The target was chorismate mutase from Spirochaetota.

Target sequence: MELPSTISAIRGAICVQDDVPEQIETAAATLYREILALNALQENEVAFLLITQTSDLKSRNPATGLRKAGYCALTPLFCMQELEIEGMLEKVIRMMVVVHHPMEKTVPVFMHGAEMLRPEFAHPSL

Starting antibody Fv, with VH and VL each numbered sequentially: VH: QITLKESGPTLVKPTQTLTLTCTFSGFSVDDPYVKVSWIRQPPGKALEWLALIFVDDRKSNNPSLKSRLTVTKDTSKNQVVLTMTNMDPVDTATYYCARYQVSSGEFYWGQGTLVTVSS VL: DIQMTQSPSSLSTSVGDRVTITCRASQGVFFGVAWYQQKPGKAPKLLIYEATWRGSGVASRFSGSGSGTDFTFTISSLQPEDVATYFCQQNFNTVYTFGQGTKLEIK

In silico complex, binder last:
Amino acid sequence: MELPSTISAIRGAICVQDDVPEQIETAAATLYREILALNALQENEVAFLLITQTSDLKSRNPATGLRKAGYCALTPLFCMQELEIEGMLEKVIRMMVVVHHPMEKTVPVFMHGAEMLRPEFAHPSL
Amino acid sequence: QITLKESGPTLVKPTQTLTLTCTFSGFSVDDPYVKVSWIRQPPGKALEWLALIFVDDRKSNNPSLKSRLTVTKDTSKNQVVLTMTNMDPVDTATYYCARYQVSSGEFYWGQGTLVTVSS
Amino acid sequence: DIQMTQSPSSLSTSVGDRVTITCRASQGVFFGVAWYQQKPGKAPKLLIYEATWRGSGVASRFSGSGSGTDFTFTISSLQPEDVATYFCQQNFNTVYTFGQGTKLEIK
Repeated sequence: MELPSTISAIRGAICVQDDVPEQIETAAATLYREILALNALQENEVAFLLITQTSDLKSRNPATGLRKAGYCALTPLFCMQELEIEGMLEKVIRMMVVVHHPMEKTVPVFMHGAEMLRPEFAHPSL
Repeated sequence: QITLKESGPTLVKPTQTLTLTCTFSGFSVDDPYVKVSWIRQPPGKALEWLALIFVDDRKSNNPSLKSRLTVTKDTSKNQVVLTMTNMDPVDTATYYCARYQVSSGEFYWGQGTLVTVSS
Repeated sequence: DIQMTQSPSSLSTSVGDRVTITCRASQGVFFGVAWYQQKPGKAPKLLIYEATWRGSGVASRFSGSGSGTDFTFTISSLQPEDVATYFCQQNFNTVYTFGQGTKLEIK
């Protein structure tokens, strides 16, 4: 028995140059805005989002950047510190945006160096 | 080597329709990470954004001009086309196309084309 | 639409000086501001995006700061090649708007 899809999930990541509060805030807000824009989403279509950042980013909670940009006033969000794993990209904020309806196509968004480490981000058909 | 080149008439008469083409080289207009804009600059004046088009043909036109503007994409020729109706001498400007690639943060402008509107 | 008011409209200063240009949005745009350099007869060049991020290949003497409605662009030590007109732009929503520009000259 196959369950119908009732949600969609969109991945994204962005690299930050330095561990400073303003860069973390700006990077988080920029990534979220571009995820919405490239997937033609309004904020009320987002059920919730998960945000992570690497352990070398300590100066700011990335959710603060979203709140300062006026995002996620009604949208649940949760932030986590990433596991420290050898060979992982440094100074990265990652997002999983969950949409409360199915989407035939989603566009994952990888910015500012995040696209270079994950071959699955390539779009050879595009 | 990513290039953008604007082409079209350099002189139009008032009331005529302007059609400008932006031809891309070094990337595909079908890239979902790419946004294409048209911008103009009257001689000696500020830049004025005209329109934005996404890969999926969603577009946003400058509200003060939106009834006059049409932006379309021709993927077979790797082109974006701007059409602007009812030209007036105040529309004399250099017209630019520009492309922003979301993933890399790269922002490229064409060299621009001067369009003069006069009788 | 969101109006961007840039100050000053022109500026004349000396090589090596610190240059500051400001831009104010008519309503909050968070960090959605870019700064461009335009030399005569040429297309604009992106210097700063998202208020503070330096574009690829842009010299470290260029910087941006601010959020919300008030934004500042700075050249830490003016060089002769920096003679140009500088524009701010909001791109917070899908209706972009530009400041009127600041013409920078060397005394």

All structures and binding effects described here were computed by a prediction model, and none was measured at the bench.

VH Y33R with VL Y49F, against the target: a predicted regression from the starting design, which remained the incumbent. VH Y33 had rested against target V107, P108 and H123 and hydrogen-bonded to the P108 backbone, while VL Y49 had packed against and hydrogen-bonded to target H112. The mutant could not be placed reliably, and the effects of the two swaps could not be separated.

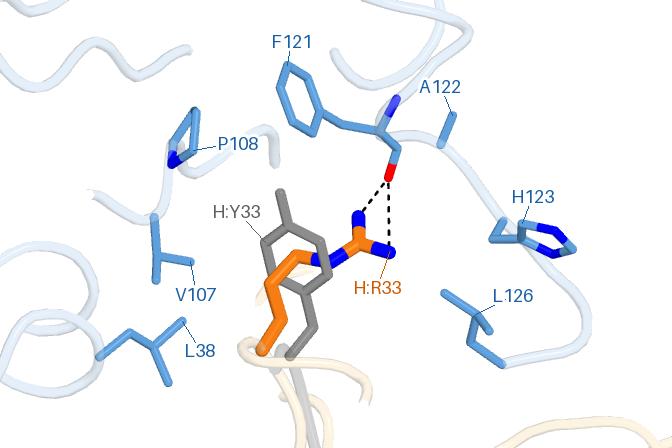
VH Y33R, with the old side chain in gray, the new one in orange and target residues including V107, P108 and H123 in blue. Only one of the repeated predictions is pictured each time, with dashes for its possible hydrogen bonds; the description keeps to bonds found in a majority of the models.

Introducing VH S103M gave no real shift in predicted binding. Methionine kept the backbone-to-backbone hydrogen bond with target H112, which needs no particular side chain, and added packing against target F110, E115 and R118. The extra contact brought no evident benefit, so serine stayed.

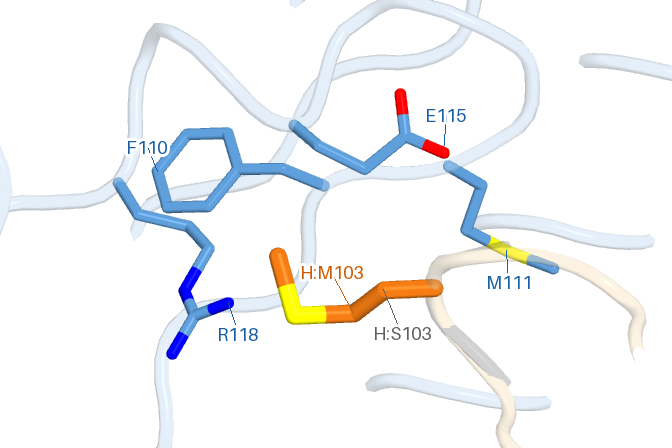
VH S103M beside target F110, M111, E115 and R118.

When VH D30S went into the binder, predicted affinity held about level. Neither side chain at this CDR-H1 position engaged the target consistently, which probably explained why losing the charge mattered little. The swap was not kept.

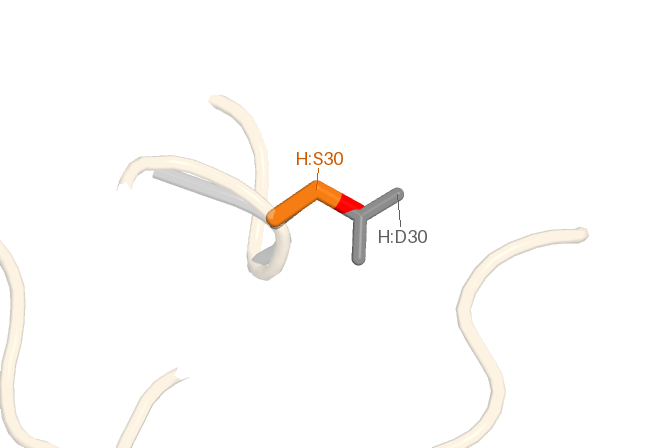
VH D30S, with no target residue near enough to draw.

Carrying VH S28M and VH Y33A, the binder was predicted to attach far less firmly, and both swaps were dropped. The mutant yielded no trustworthy bound structure. VH S28 had only grazed target L126, so losing the ring and hydroxyl of VH Y33 seemed the likelier cause, though neither swap was tested alone.

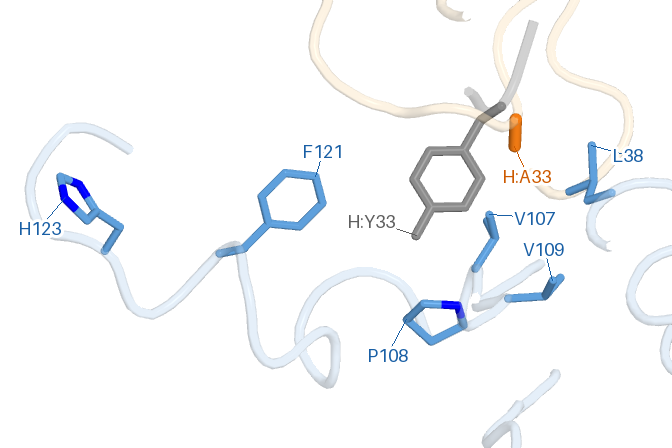
VH Y33A among target L38, V107, P108 and H123.

VL F30G, when placed in the incumbent, shifted modelled binding favorably and was carried forward. The CDR-L1 phenylalanine had lain against target A29, G65, K68 and A69. Glycine merely brushed A69, but neighboring VL F31 now reached A29. Removing the ring, or loosening the backbone, may have let that neighbor settle better against the target's helices.

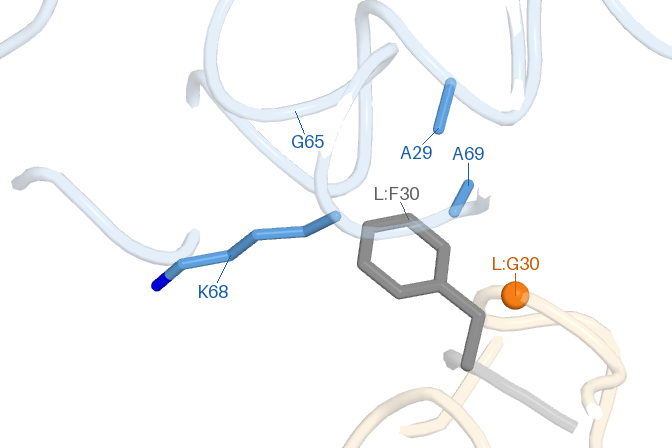
VL F30G facing target A29, G65, K68 and A69.

The complex with the VL F31W and VL E50D mutant was computed to be less tight than the incumbent's, and the pair was discarded. Tryptophan kept the packing against target E25, T26 and A29, extended to G65, K68 and A69, and hydrogen-bonded to T26. Aspartate retained the contact with target T30 and the salt bridge to R33 while escaping the like charge of E34. Elsewhere, VH F54 met target A37 and VH Y33 left target L38. These mostly favorable-looking changes did not explain the decline.

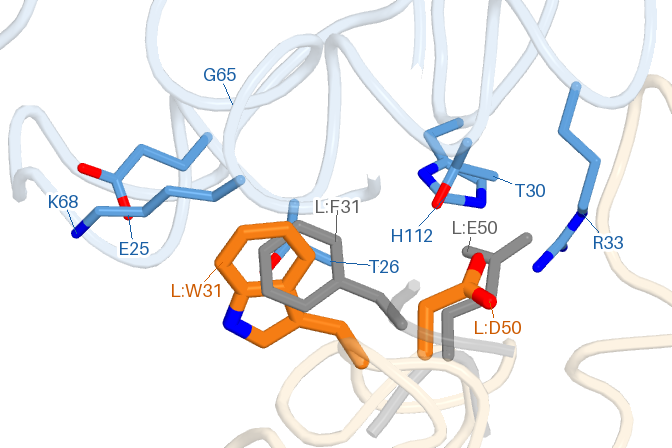
VL F31W and VL E50D with target E25, T26, T30, R33 and K68.

VL F31H, against the target: a predicted step down from the incumbent. Histidine touched and hydrogen-bonded to target T26 but gave up E25 and A29. The smaller, more polar ring apparently covered this helix less well, and phenylalanine stayed.

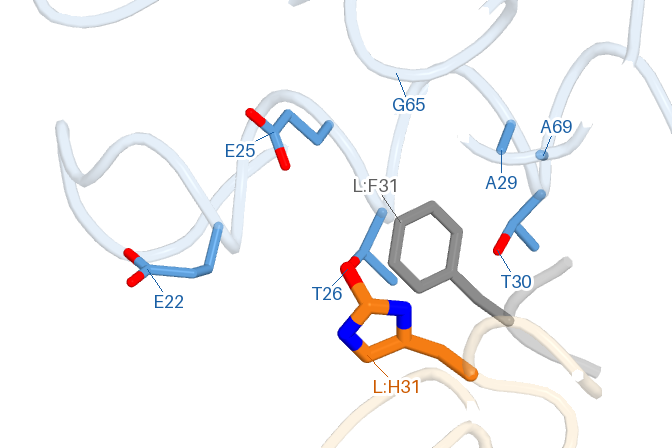
VL F31H near target E25, T26 and A29.

Introducing VH V102S with VL E50Y brought a steep decline in predicted binding, and neither was kept. In CDR-H3, serine still touched target E34 but lost valine's hydrophobic contacts with L38 and M111. In CDR-L2, tyrosine lay against target T30 and R33 without glutamate's salt bridge. VH S103 also lost a hydrogen bond to the target F110 backbone. Either swap, or both, could have been responsible.

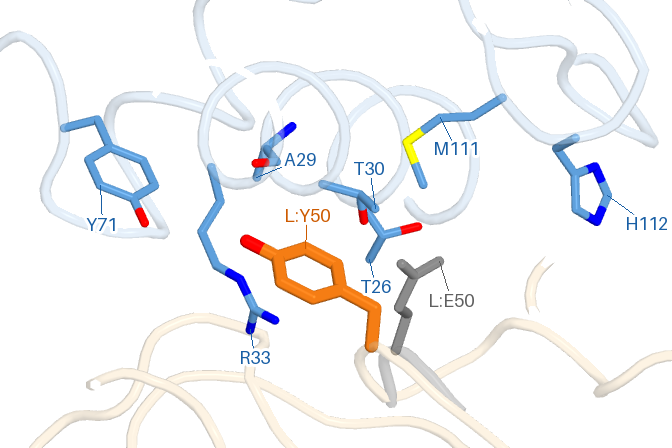
VL E50Y near target T30, R33 and H112.

When VH S103M and VL T52L went in together, expected affinity scarcely moved. Methionine again lay along target F110, E115 and R118, though serine's hydrogen bond to the F110 backbone was gone. Leucine reached target E22, Q23 and T26, where threonine had only skimmed T26. VL W53 gained target Q23, and VH Y33 lost target R118. Broader contact again gave no net gain, and the incumbent stood.

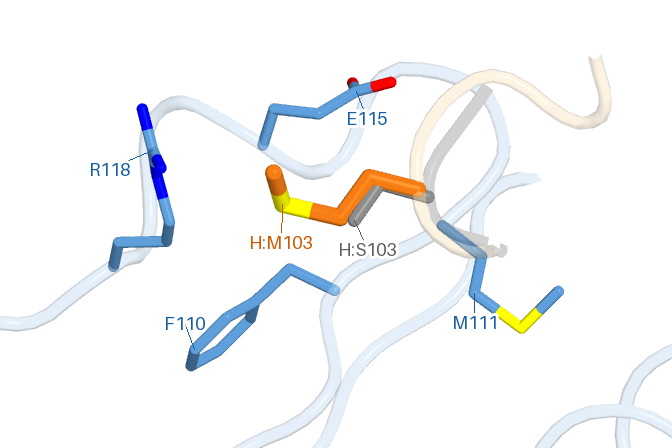
VH S103M with target F110, M111, E115 and R118.

Carrying VL T52S, the binder was modelled to attach about as firmly as the incumbent. Serine, like threonine, made only glancing contact with target T26, suggesting that the methyl group contributed little. VH Y33 lost its contact with target L38 at no apparent cost. The incumbent was unchanged.

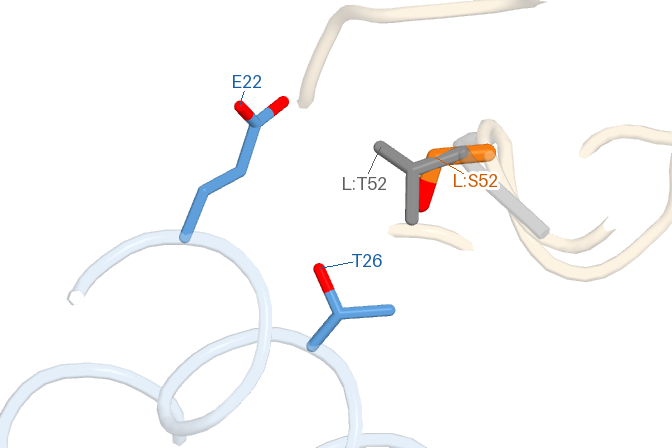
VL T52S beside target E22 and T26.

VL N91Y, once placed in the incumbent, improved predicted binding and was adopted. This CDR-L3 position traded a hydrogen bond from its backbone to target R33 for packing against that residue, and aromatic rings generally pair well with arginine. VH Y100 also gained hydrogen bonds to target R33 and E34, and VH F54 met target A37. Part of the benefit may therefore have come from a better fit of VH along the same helix.

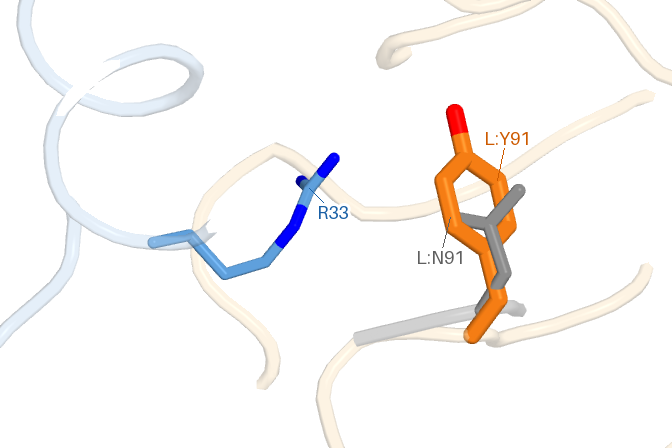
VL N91Y next to target R33.

The complex with the VH Y33W and VL F31E mutant was predicted to be far weaker than the incumbent's, so both swaps were rejected. VH Y33 had contacted target L38, V107, P108 and R118, with a hydrogen bond to the P108 backbone. VL F31 had covered target E25, T26, A29, K68 and A69. Two well-packed sites changed at once, and no dependable arrangement emerged to show what the replacements did.

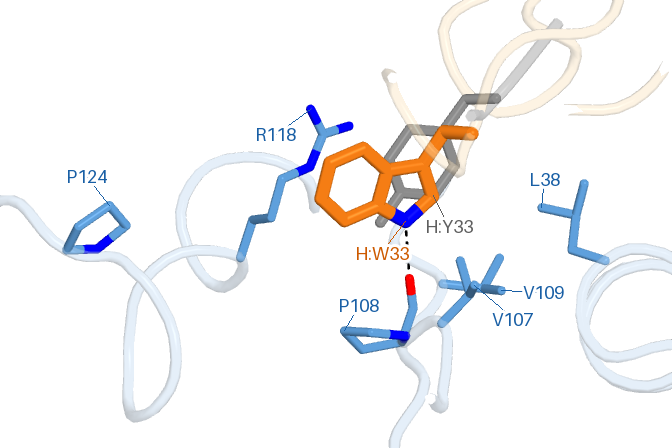
VH Y33W among target L38, V107, P108 and R118.

VH K35R with VL T52S, against the target: a predicted improvement, and the pair entered the incumbent. Arginine kept lysine's salt bridge from CDR-H1 to target E34, and serine still only grazed target T26. Since VL T52S alone had been neutral in an earlier background, arginine was the likelier contributor. Its broad guanidinium group may have met the carboxylate better, although the contacts themselves showed no difference.

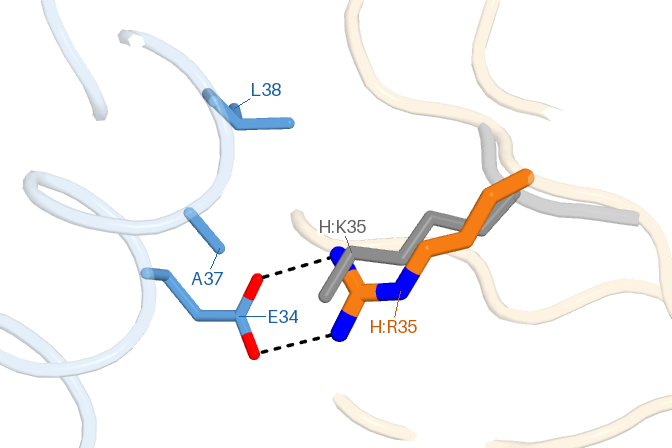
VH K35R facing target E34, A37 and L38.

Introducing VL R54L produced no appreciable shift in computed binding. Neither residue at this CDR-L2 position made lasting contact with the target, and adjacent VL W53 lost target I14 without an evident penalty. Arginine was retained.

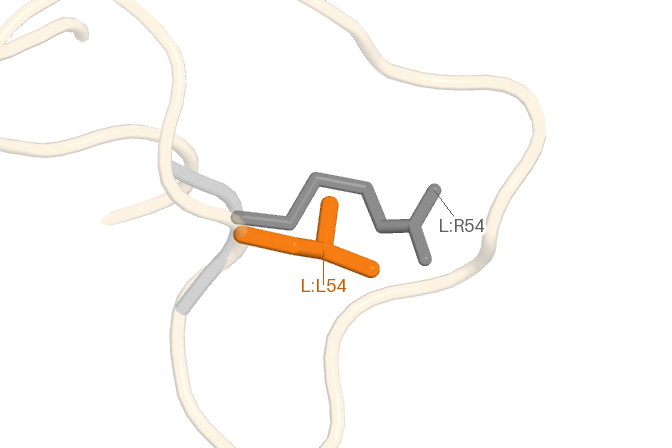
VL R54L, with no target residue within drawing range.

When VL F31E went in alone, predicted affinity fell sharply. Phenylalanine had spanned target E25, T26, A29, G65 and K68, whereas glutamate held only T26. VH F54 lost target A37, and VL W53 exchanged target I14 and T26 for Q17. A carboxylate probably suited this patch poorly, lacking the ring's nonpolar surface and sharing the charge of target E25. The swap was discarded.

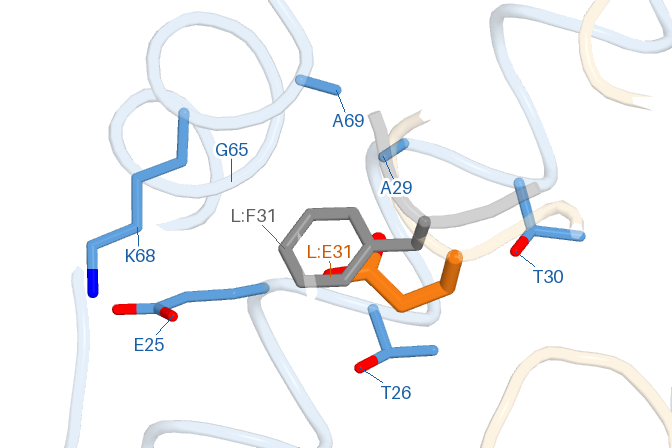
VL F31E among target E25, T26, A29, G65 and K68.

Carrying VH R35N, the binder was expected to attach much less firmly, so arginine stayed. The short, neutral asparagine made no consistent target contact, and the salt bridge to target E34 disappeared. VH Y100 lost its hydrogen bond to target R33, while VH F54 and VL W53 left target A37 and I14, respectively. Taken with the lysine and arginine results, this pointed to a need for a long, positive side chain.

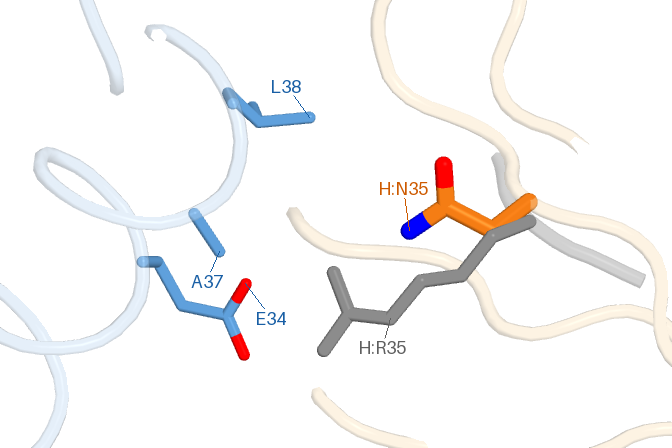
VH R35N opposite target E34, A37 and L38.

VH S103D, when placed in the incumbent, left modelled binding about where it was and was not kept. The main-chain hydrogen bond with target H112 survived, although aspartate sat near the like charge of target E115 and VH Y100 lost its hydrogen bond to target E34. With serine, methionine and aspartate all faring alike, this position appeared to work mainly through its backbone.

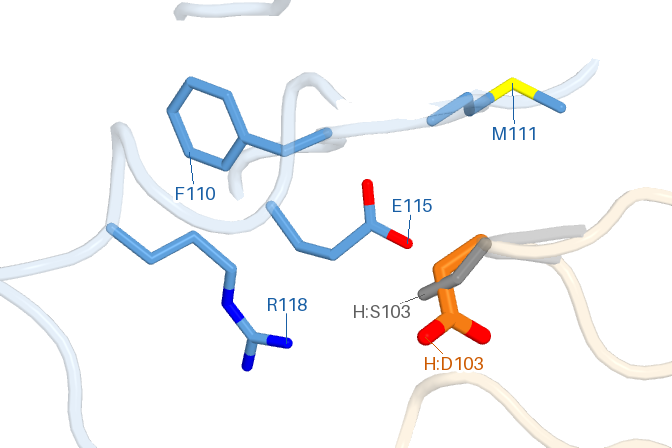
VH S103D beside target F110, M111, E115 and R118.

The best design of the series carried VH K35R with VL F30G, T52S and N91Y. It was predicted to bind far better than the start, and its interface was modelled with confidence.

Final sequence: VH: QITLKESGPTLVKPTQTLTLTCTFSGFSVDDPYVRVSWIRQPPGKALEWLALIFVDDRKSNNPSLKSRLTVTKDTSKNQVVLTMTNMDPVDTATYYCARYQVSSGEFYWGQGTLVTVSS VL: DIQMTQSPSSLSTSVGDRVTITCRASQGVGFGVAWYQQKPGKAPKLLIYEASWRGSGVASRFSGSGSGTDFTFTISSLQPEDVATYFCQQYFNTVYTFGQGTKLEIK

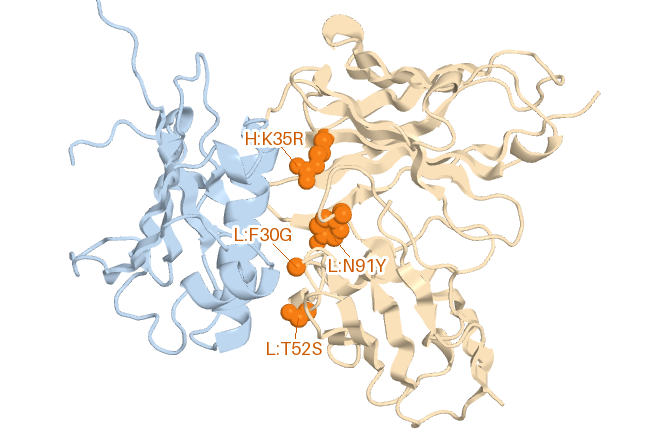
The final complex, with the target in pale blue, the binder in pale orange and side chains that differ from the start as orange spheres.

The predictions favored a binder that matched the charges on the target helix bearing R33 and E34. That meant a long cation at VH 35, probably best as arginine, for target E34, and a tyrosine at VL 91 against target R33. VL E50 supplied a salt bridge to R33, and VH Y100 hydrogen-bonded to both target residues.

Around this center they favored phenylalanine at VL 31, across target E25, T26, A29, G65 and K68, with glycine beside it at VL 30. Tyrosine at VH 33, bonded to the target P108 backbone, and hydrophobic VH V102, against target L38 and M111, also looked worth keeping, although these and VL E50 were only changed in paired swaps.

The predictions discouraged histidine and especially glutamate at VL 31, and a short, neutral residue at VH 35. They were largely indifferent to the swaps tried at VH 30, VH 103, VL 52 and VL 54, even when a larger side chain touched more of the target.